# A nanobody against a Rhodobacterales DUF1127 protein

The starting nanobody sits against the helices and a loop of its target, a DUF1127 domain-containing protein from Rhodobacterales. Every structure and outcome here is a computational prediction, untested by assay.

Target: MAFVHAPSRTGFHAAERFNVAIEAIKSFRARRAAYNRCYNELALLSDRELNDIGISRMDIPTIAAQEAAKV

Starting nanobody: QVQLVESGGGSVQPGESLRLSCQASGRMSDFFLTAWYRQAPGKQRELVARILDSGSTKYGDSAWGRFTISRDNTRNTVYLQMTSLNVEDTAVYYCNGYGFSSPRSPEILRYWGRGTQVTVSS

Predicted starting complex, target first:
């Protein structure tokens, strides 16, 4: 029967900081992908179609950023 | 299925104020844009005001300076505060919303309420 020592307090803190960094990278990539998908969907609309729904092409980055923040 | 339900319409005299409310059956934060439109008898439907999820607002020419759109995501409600009403504001007022179907395949979805009547009579 083998004993496995629990990670030291120092080792546990280092693993936590590494996992936080990994999750930050994943979150950044997910938000960027969501931004690009929402941006591209709105960018397909003509200026007339955008105006019909009450937005301009200048509004698209703001809308896409807000949708990305919901990820 | 998301529904938009308007309320607060009615009959008022010129110069009076009304506040319209539009409640979503789902989350109001799911709409990247919510708006009020109106249609008077014999006229085309026109934008009154719209508000983005960011809080950015835009007003139609007929509403400029007199109407205020606002949104309360915690109450799932968008409001139109109308002041200095005149007979030309008589119309059916419609709530409108645009959202994305999902973050992974975001199709634009459009929703309309059934409308609420506003009548301004001298």

Numbering runs sequentially along each chain, without an antibody scheme. All mutations are in the binder, and target residues are marked as such.

In CDR1, Phe32 rests on target Leu42 and Ile63. In CDR2, Arg50 and Asp53 form salt bridges with target Asp59 and Lys70, respectively. CDR3 lays Phe100, Pro106 and Ile108 along the target's stretch from Arg37 to Leu45. Each mutant is built on and compared with the reference, the best design so far.

## The hydrophobic contacts and their polar neighbours

With p.Ser29Arg, p.Tyr98Phe, p.Phe100Tyr and p.Ile108Thr, the predicted bond with the target is far weaker than in the starting design. No reliable pose emerges. Phe100 and Ile108 normally share target Leu42, and adding hydroxyls to this greasy contact may be costly.

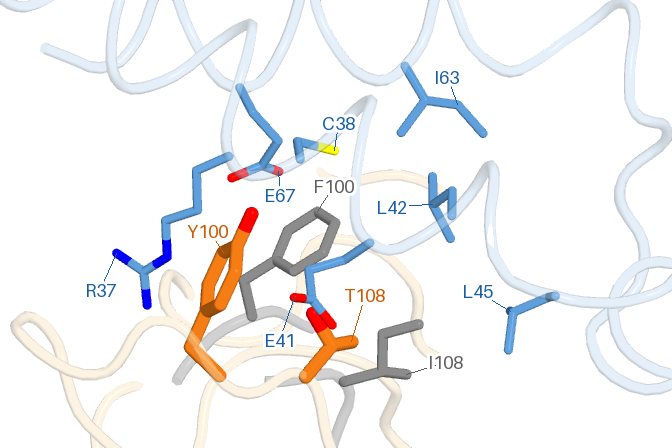
Mutations p.Phe100Tyr and p.Ile108Thr near target Glu41, Leu42 and Leu45, with old side chains gray, new ones orange and target residues blue. Throughout, dashed lines are the polar contacts of just the one model drawn; the discussion ignores those that don't recur across predictions.

In the p.Phe32Leu, p.Arg50Asp and p.Asp53Gln mutant, the modelled interaction is greatly weakened. The complex cannot be placed confidently, but Asp50 would face target Asp59 with a like charge, and Gln53 cannot form a salt bridge.

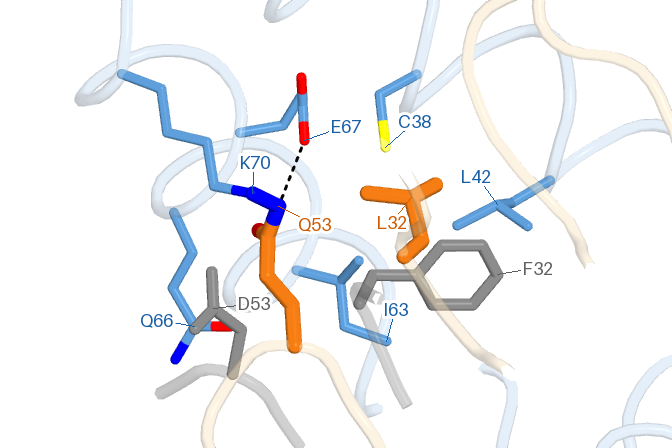
Mutations p.Phe32Leu and p.Asp53Gln near target Leu42, Ile63 and Lys70.

My read on p.Phe32Tyr, p.Asp53Gly, p.Lys58Arg and p.Ile108Leu is a large predicted loss in affinity. There is no dependable pose to inspect. Both Phe32 and Ile108 touch target Leu42 in the reference, so altered packing there is one suspect.

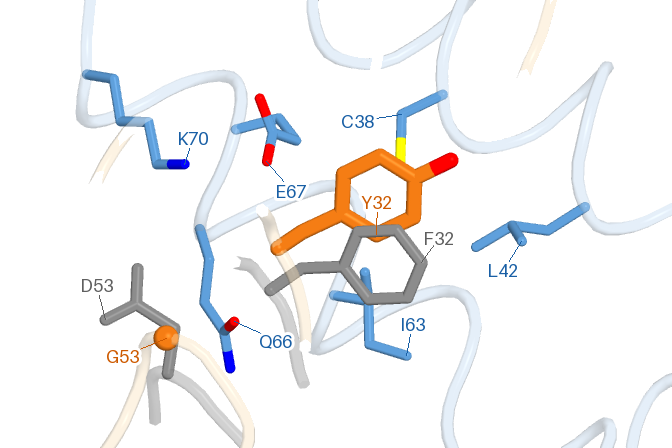
Mutations p.Phe32Tyr and p.Asp53Gly near target Leu42, Ile63 and Lys70.

With p.Leu33Phe, p.Leu52Asp and p.Ser54Gly, the binder's predicted hold loosens sharply. Its placement becomes uncertain. Leu52 ordinarily lies against target Asp59 and Ile63, and a carboxylate probably suits neither neighbour.

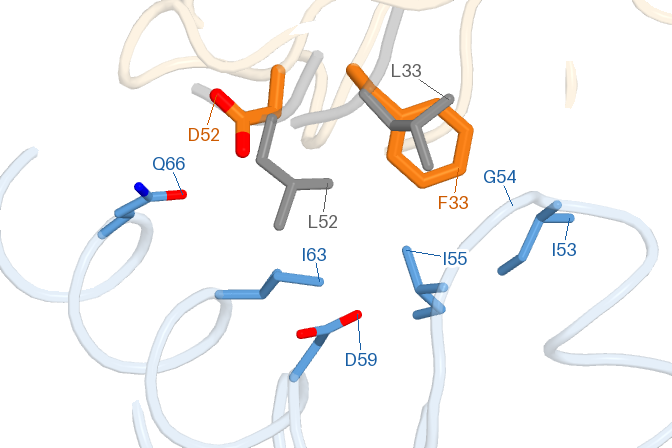
Mutations p.Leu33Phe and p.Leu52Asp near target Gly54, Asp59 and Ile63.

## CDR2 and the tip of CDR3

With p.Arg50His, p.Pro103Lys and p.Glu107Tyr, the computed bond is weaker than in the reference. His50 keeps the hydrogen bond to the target Gly54 backbone but loses the salt bridge to target Asp59, a plausible cost. Contacts at the other mutated positions are unchanged, while Phe32 slips off target Leu42.

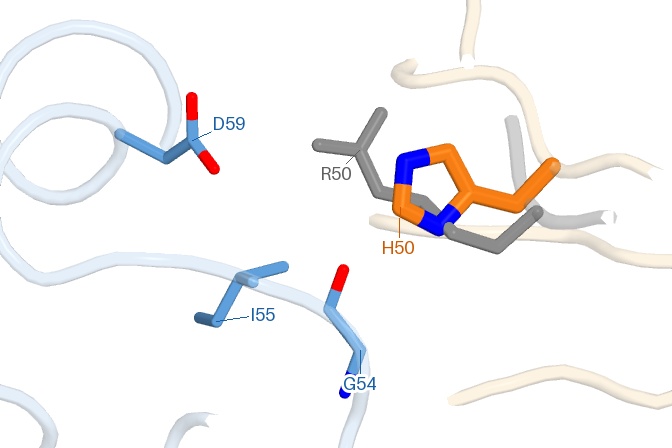
Mutation p.Arg50His near target Gly54, Ile55 and Asp59.

In the p.Ser54Asp, p.Lys58Arg, p.Tyr98Val and p.Pro103Val mutant, the predicted interaction is strengthened. Asp54 adds a backbone hydrogen bond to target Gln66, and Arg58 forms a salt bridge with target Asp59 that the lysine did not. Val98 still touches target Ile53, and Val103 gains a nonpolar contact with target Val71. Any of these could contribute, and all four mutations enter the reference.

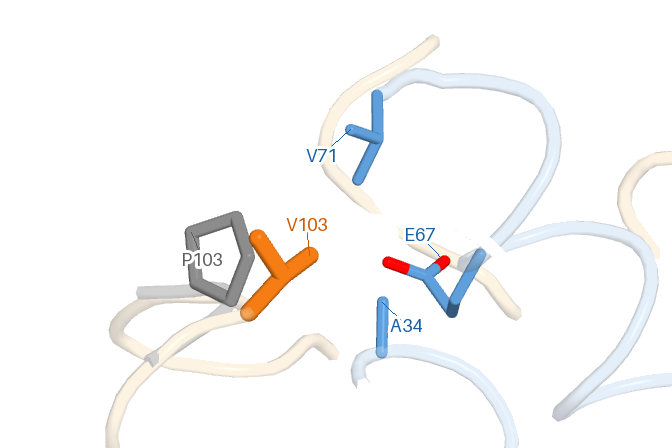
Mutation p.Pro103Val near target Ala34, Glu67 and Val71.

For p.Asp53Ser, p.Asp54Ser and p.Arg58Lys, I read no real difference in predicted affinity, and the reference stands. The salt bridges from 53 and 58 disappear, as does the hydrogen bond from 54. Ser53 also removes a negative charge near target Glu67, which may compensate. These polar contacts look dispensable, at least as a set.

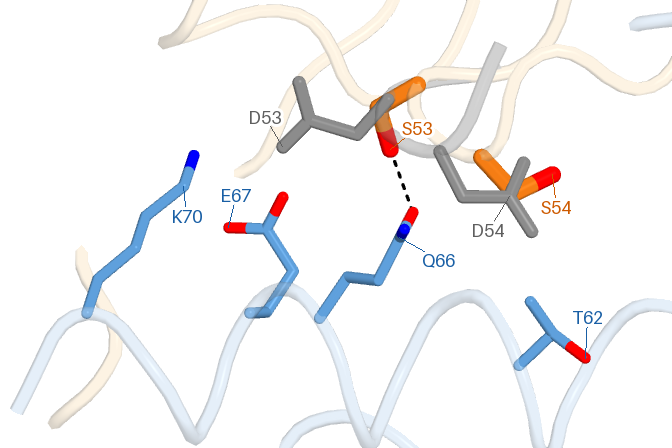
Mutations p.Asp53Ser and p.Asp54Ser near target Gln66, Glu67 and Lys70.

With p.Arg50Lys, p.Phe100His and p.Arg104Asn, the modelled hold loosens greatly. No convincing complex forms. Histidine is probably too polar to replace Phe100 against target Cys38 and Leu42, and lysine keeps the charge of Arg50 without its hydrogen-bonding geometry.

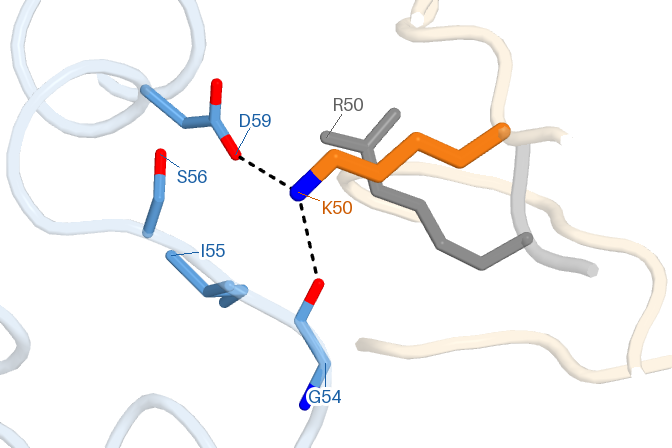
Mutation p.Arg50Lys near target Gly54, Ser56 and Asp59.

## Around the target's Ile53–Ile55 stretch

With p.Phe31Leu, p.Leu33Val and p.Arg110Gln, the predicted bond is stronger than in the reference. Position 33 trades contact with target Gly54 for the more hydrophobic Ile55, and the framework's Tyr37 shifts its hydrogen bond from the backbone of target Asp52 to that of Gly54. Leu31 makes no lasting contact, and Gln110 only grazes target Ile53, where arginine had rested. The shorter valine may seat this stretch better, though its effect is not isolated. All three mutations are carried forward.

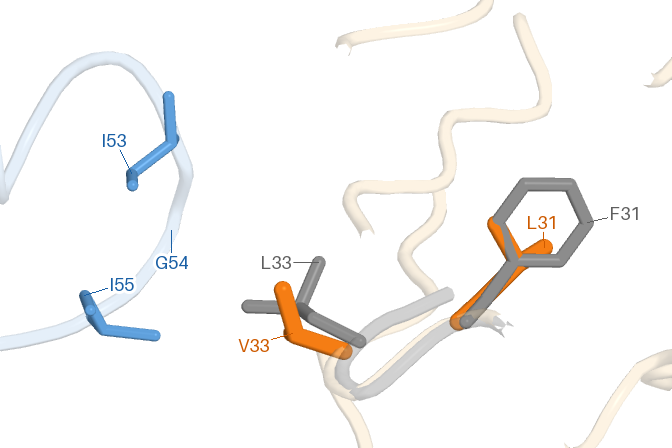
Mutations p.Leu33Val and p.Phe31Leu, shown with target Ile53, Gly54 and Ile55.

In the p.Phe32His, p.Phe100Trp and p.Gln110Asn mutant, the computed interaction is severely weakened. The pose is unresolved. Both phenylalanines on target Leu42 are replaced, one by a more polar ring and one by a bulkier ring, so aromaticity alone seems insufficient.

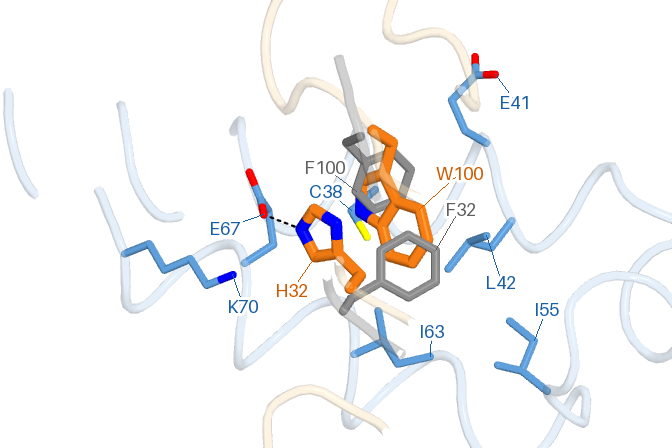
Mutations p.Phe100Trp and p.Phe32His near target Cys38, Leu42 and Ile63.

## Facing target Asp59 and Ile63

I read p.Asp30Gly, p.Leu52Arg and p.Pro106Gln as a large loss in predicted affinity. No trustworthy pose results. Arginine might complement target Asp59, but would put charge beside target Ile63, while Gln106 gives up the rigid ring that rests on target Arg37 and Cys38.

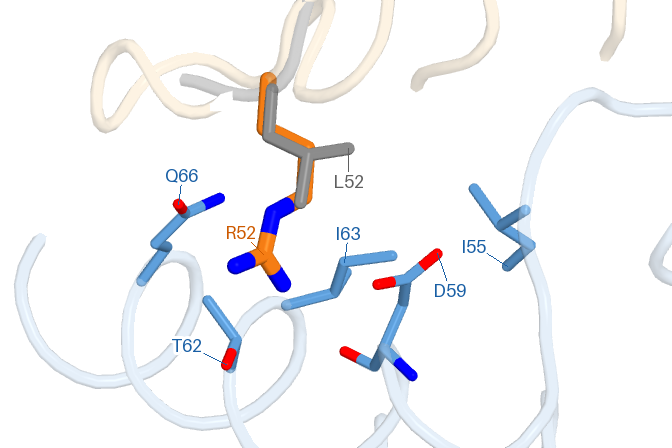
Mutation p.Leu52Arg, laid onto the earlier design's pose, near target Asp59 and Ile63.

With p.Arg50Glu, p.Leu52Arg and p.Pro106Leu, the predicted hold loosens drastically. Again the binder has no settled position. Glu50 would likely repel target Asp59, and moving the positive charge to 52 does not appear to compensate.

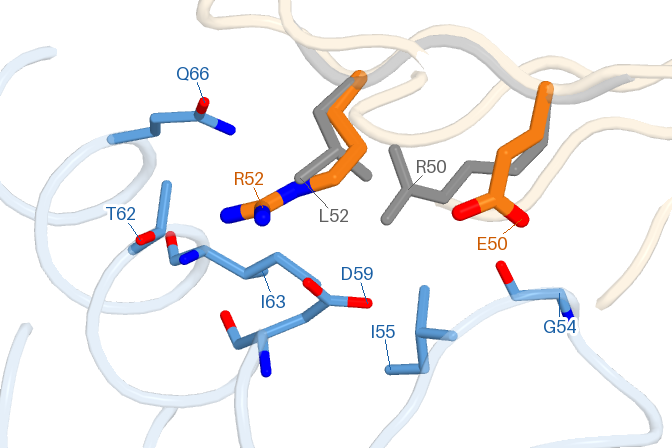
Mutations p.Leu52Arg and p.Arg50Glu, laid onto the earlier design's pose, near target Gly54, Asp59 and Ile63.

With p.Asp30Glu, p.Arg50His, p.Leu52Lys and p.Ile108Leu, the modelled bond is much weaker than in the reference. Lys52 forms a salt bridge with target Asp59 but leaves target Ile63. His50 loses arginine's salt bridge and hydrogen bond, Leu108 drops target Glu41, and Val33 comes off target Ile55. The new charge pair seems poor compensation.

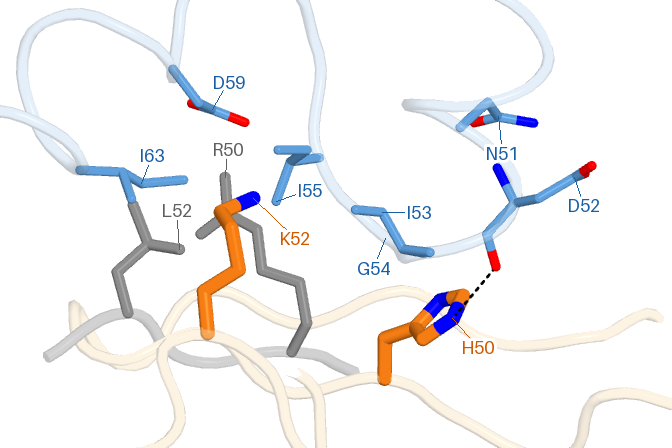
Mutations p.Leu52Lys and p.Arg50His near target Gly54, Asp59 and Ile63.

## The CDR3 edge and the central contacts

In the p.Arg50Lys, p.Asp53Glu, p.Val103Ile and p.Pro106Ile mutant, the predicted interaction is greatly weakened. Glu53 and Ile103 keep their predecessors' contacts, and Ile106 even adds target Glu41. However, Lys50 lacks the salt bridge to target Asp59, Phe100 loses target Glu41, and Tyr37 loses its hydrogen bond. These changes only partly explain so large a drop.

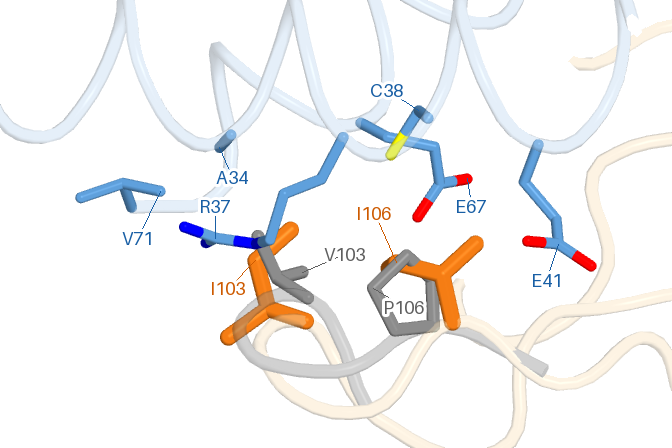
Mutations p.Val103Ile and p.Pro106Ile near target Arg37, Cys38, Glu41 and Val71.

For p.Asp53Asn, p.Asp54Thr and p.Val103Tyr, my read is a loss in predicted affinity. Asn53 exchanges the salt bridge with target Lys70 for a hydrogen bond to target Glu67, Thr54 loses the hydrogen bond to target Gln66, and Tyr103 leaves target Val71. Since serines were tolerated at 53 and 54 in an earlier mutant, I suspect the tyrosine.

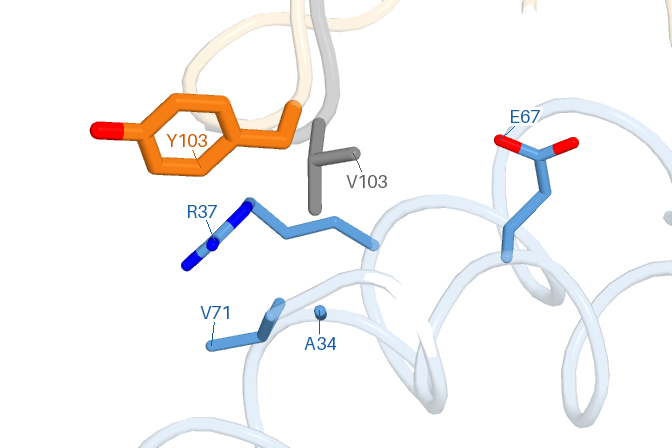
Mutation p.Val103Tyr near target Ala34, Arg37 and Val71.

With p.Val33Leu, p.Val103Ala and p.Arg104Ala, the computed hold loosens. Leu33 returns from target Ile55 to Gly54, and Tyr37 loses its hydrogen bond to that glycine. Ala103 no longer reaches target Val71, and Ala104 loses the backbone hydrogen bond to target Arg37. This fits a preference for valine at 33 and 103 without separating their effects.

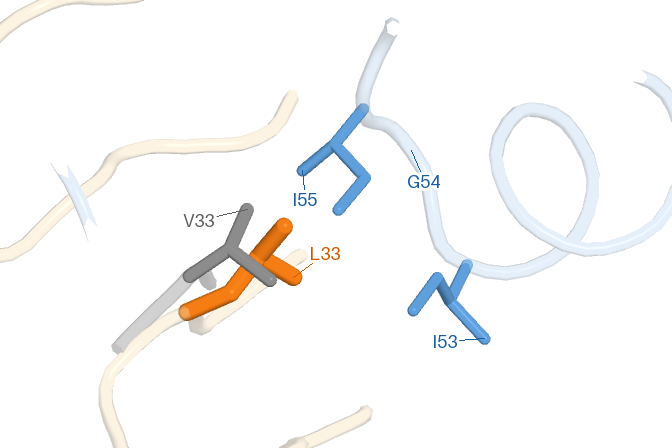
Mutation p.Val33Leu near target Ile53, Gly54 and Ile55.

With p.Phe32Leu, p.Arg50Ser, p.Leu52Asn and p.Val98Tyr, the predicted bond is far weaker than in the reference. No credible pose is found. Ser50 cannot form the salt bridge with target Asp59, and the changes at 32 and 52 probably strip hydrophobic cover from target Ile63.

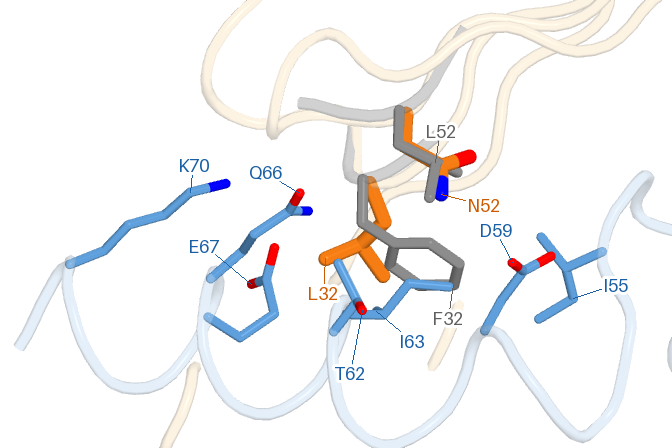
Mutations p.Phe32Leu and p.Leu52Asn, laid onto the earlier design's pose, near target Asp59 and Ile63.

## The interface as a whole

The best design carries p.Phe31Leu, p.Leu33Val, p.Ser54Asp, p.Lys58Arg, p.Tyr98Val, p.Pro103Val and p.Arg110Gln. It is predicted to bind better than the start, with moderate confidence in its interface.

Final nanobody: QVQLVESGGGSVQPGESLRLSCQASGRMSDLFVTAWYRQAPGKQRELVARILDDGSTRYGDSAWGRFTISRDNTRNTVYLQMTSLNVEDTAVYYCNGVGFSSVRSPEILQYWGRGTQVTVSS

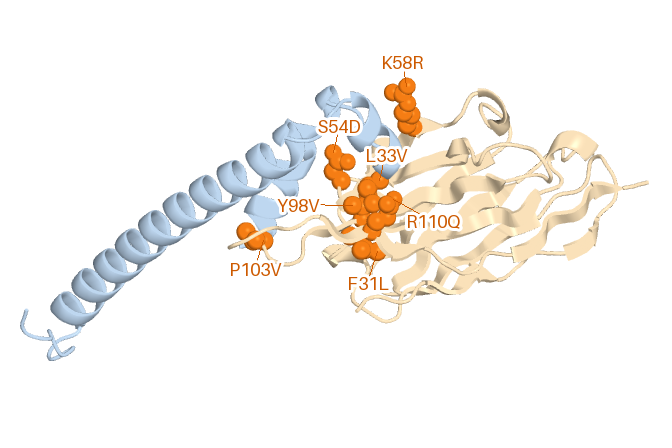
The final complex, target pale blue and binder pale orange, with side chains that differ from the start as orange spheres.

Mutations always come in groups here, so each positional preference is an inference. The predictions favor a hydrophobic centre: Phe32 and Leu52 on target Ile63, Phe100 and Ile108 around target Leu42, and the rigid Pro106 against target Arg37 and Cys38. Beside it they favor Arg50, which engages both target Asp59 and the Gly54 backbone. Every mutant altering any of these six positions fares worse, even when the replacement is conservative.

At the margins, the predictions favor compact aliphatic side chains, with Val33 on target Ile55, Val98 on target Ile53 and Val103 on target Val71. Positions 53, 54 and 58 appear to allow some polar variation. They disfavor acids at 50, charge or polarity at 52, and polar or enlarged rings at 32 and 100.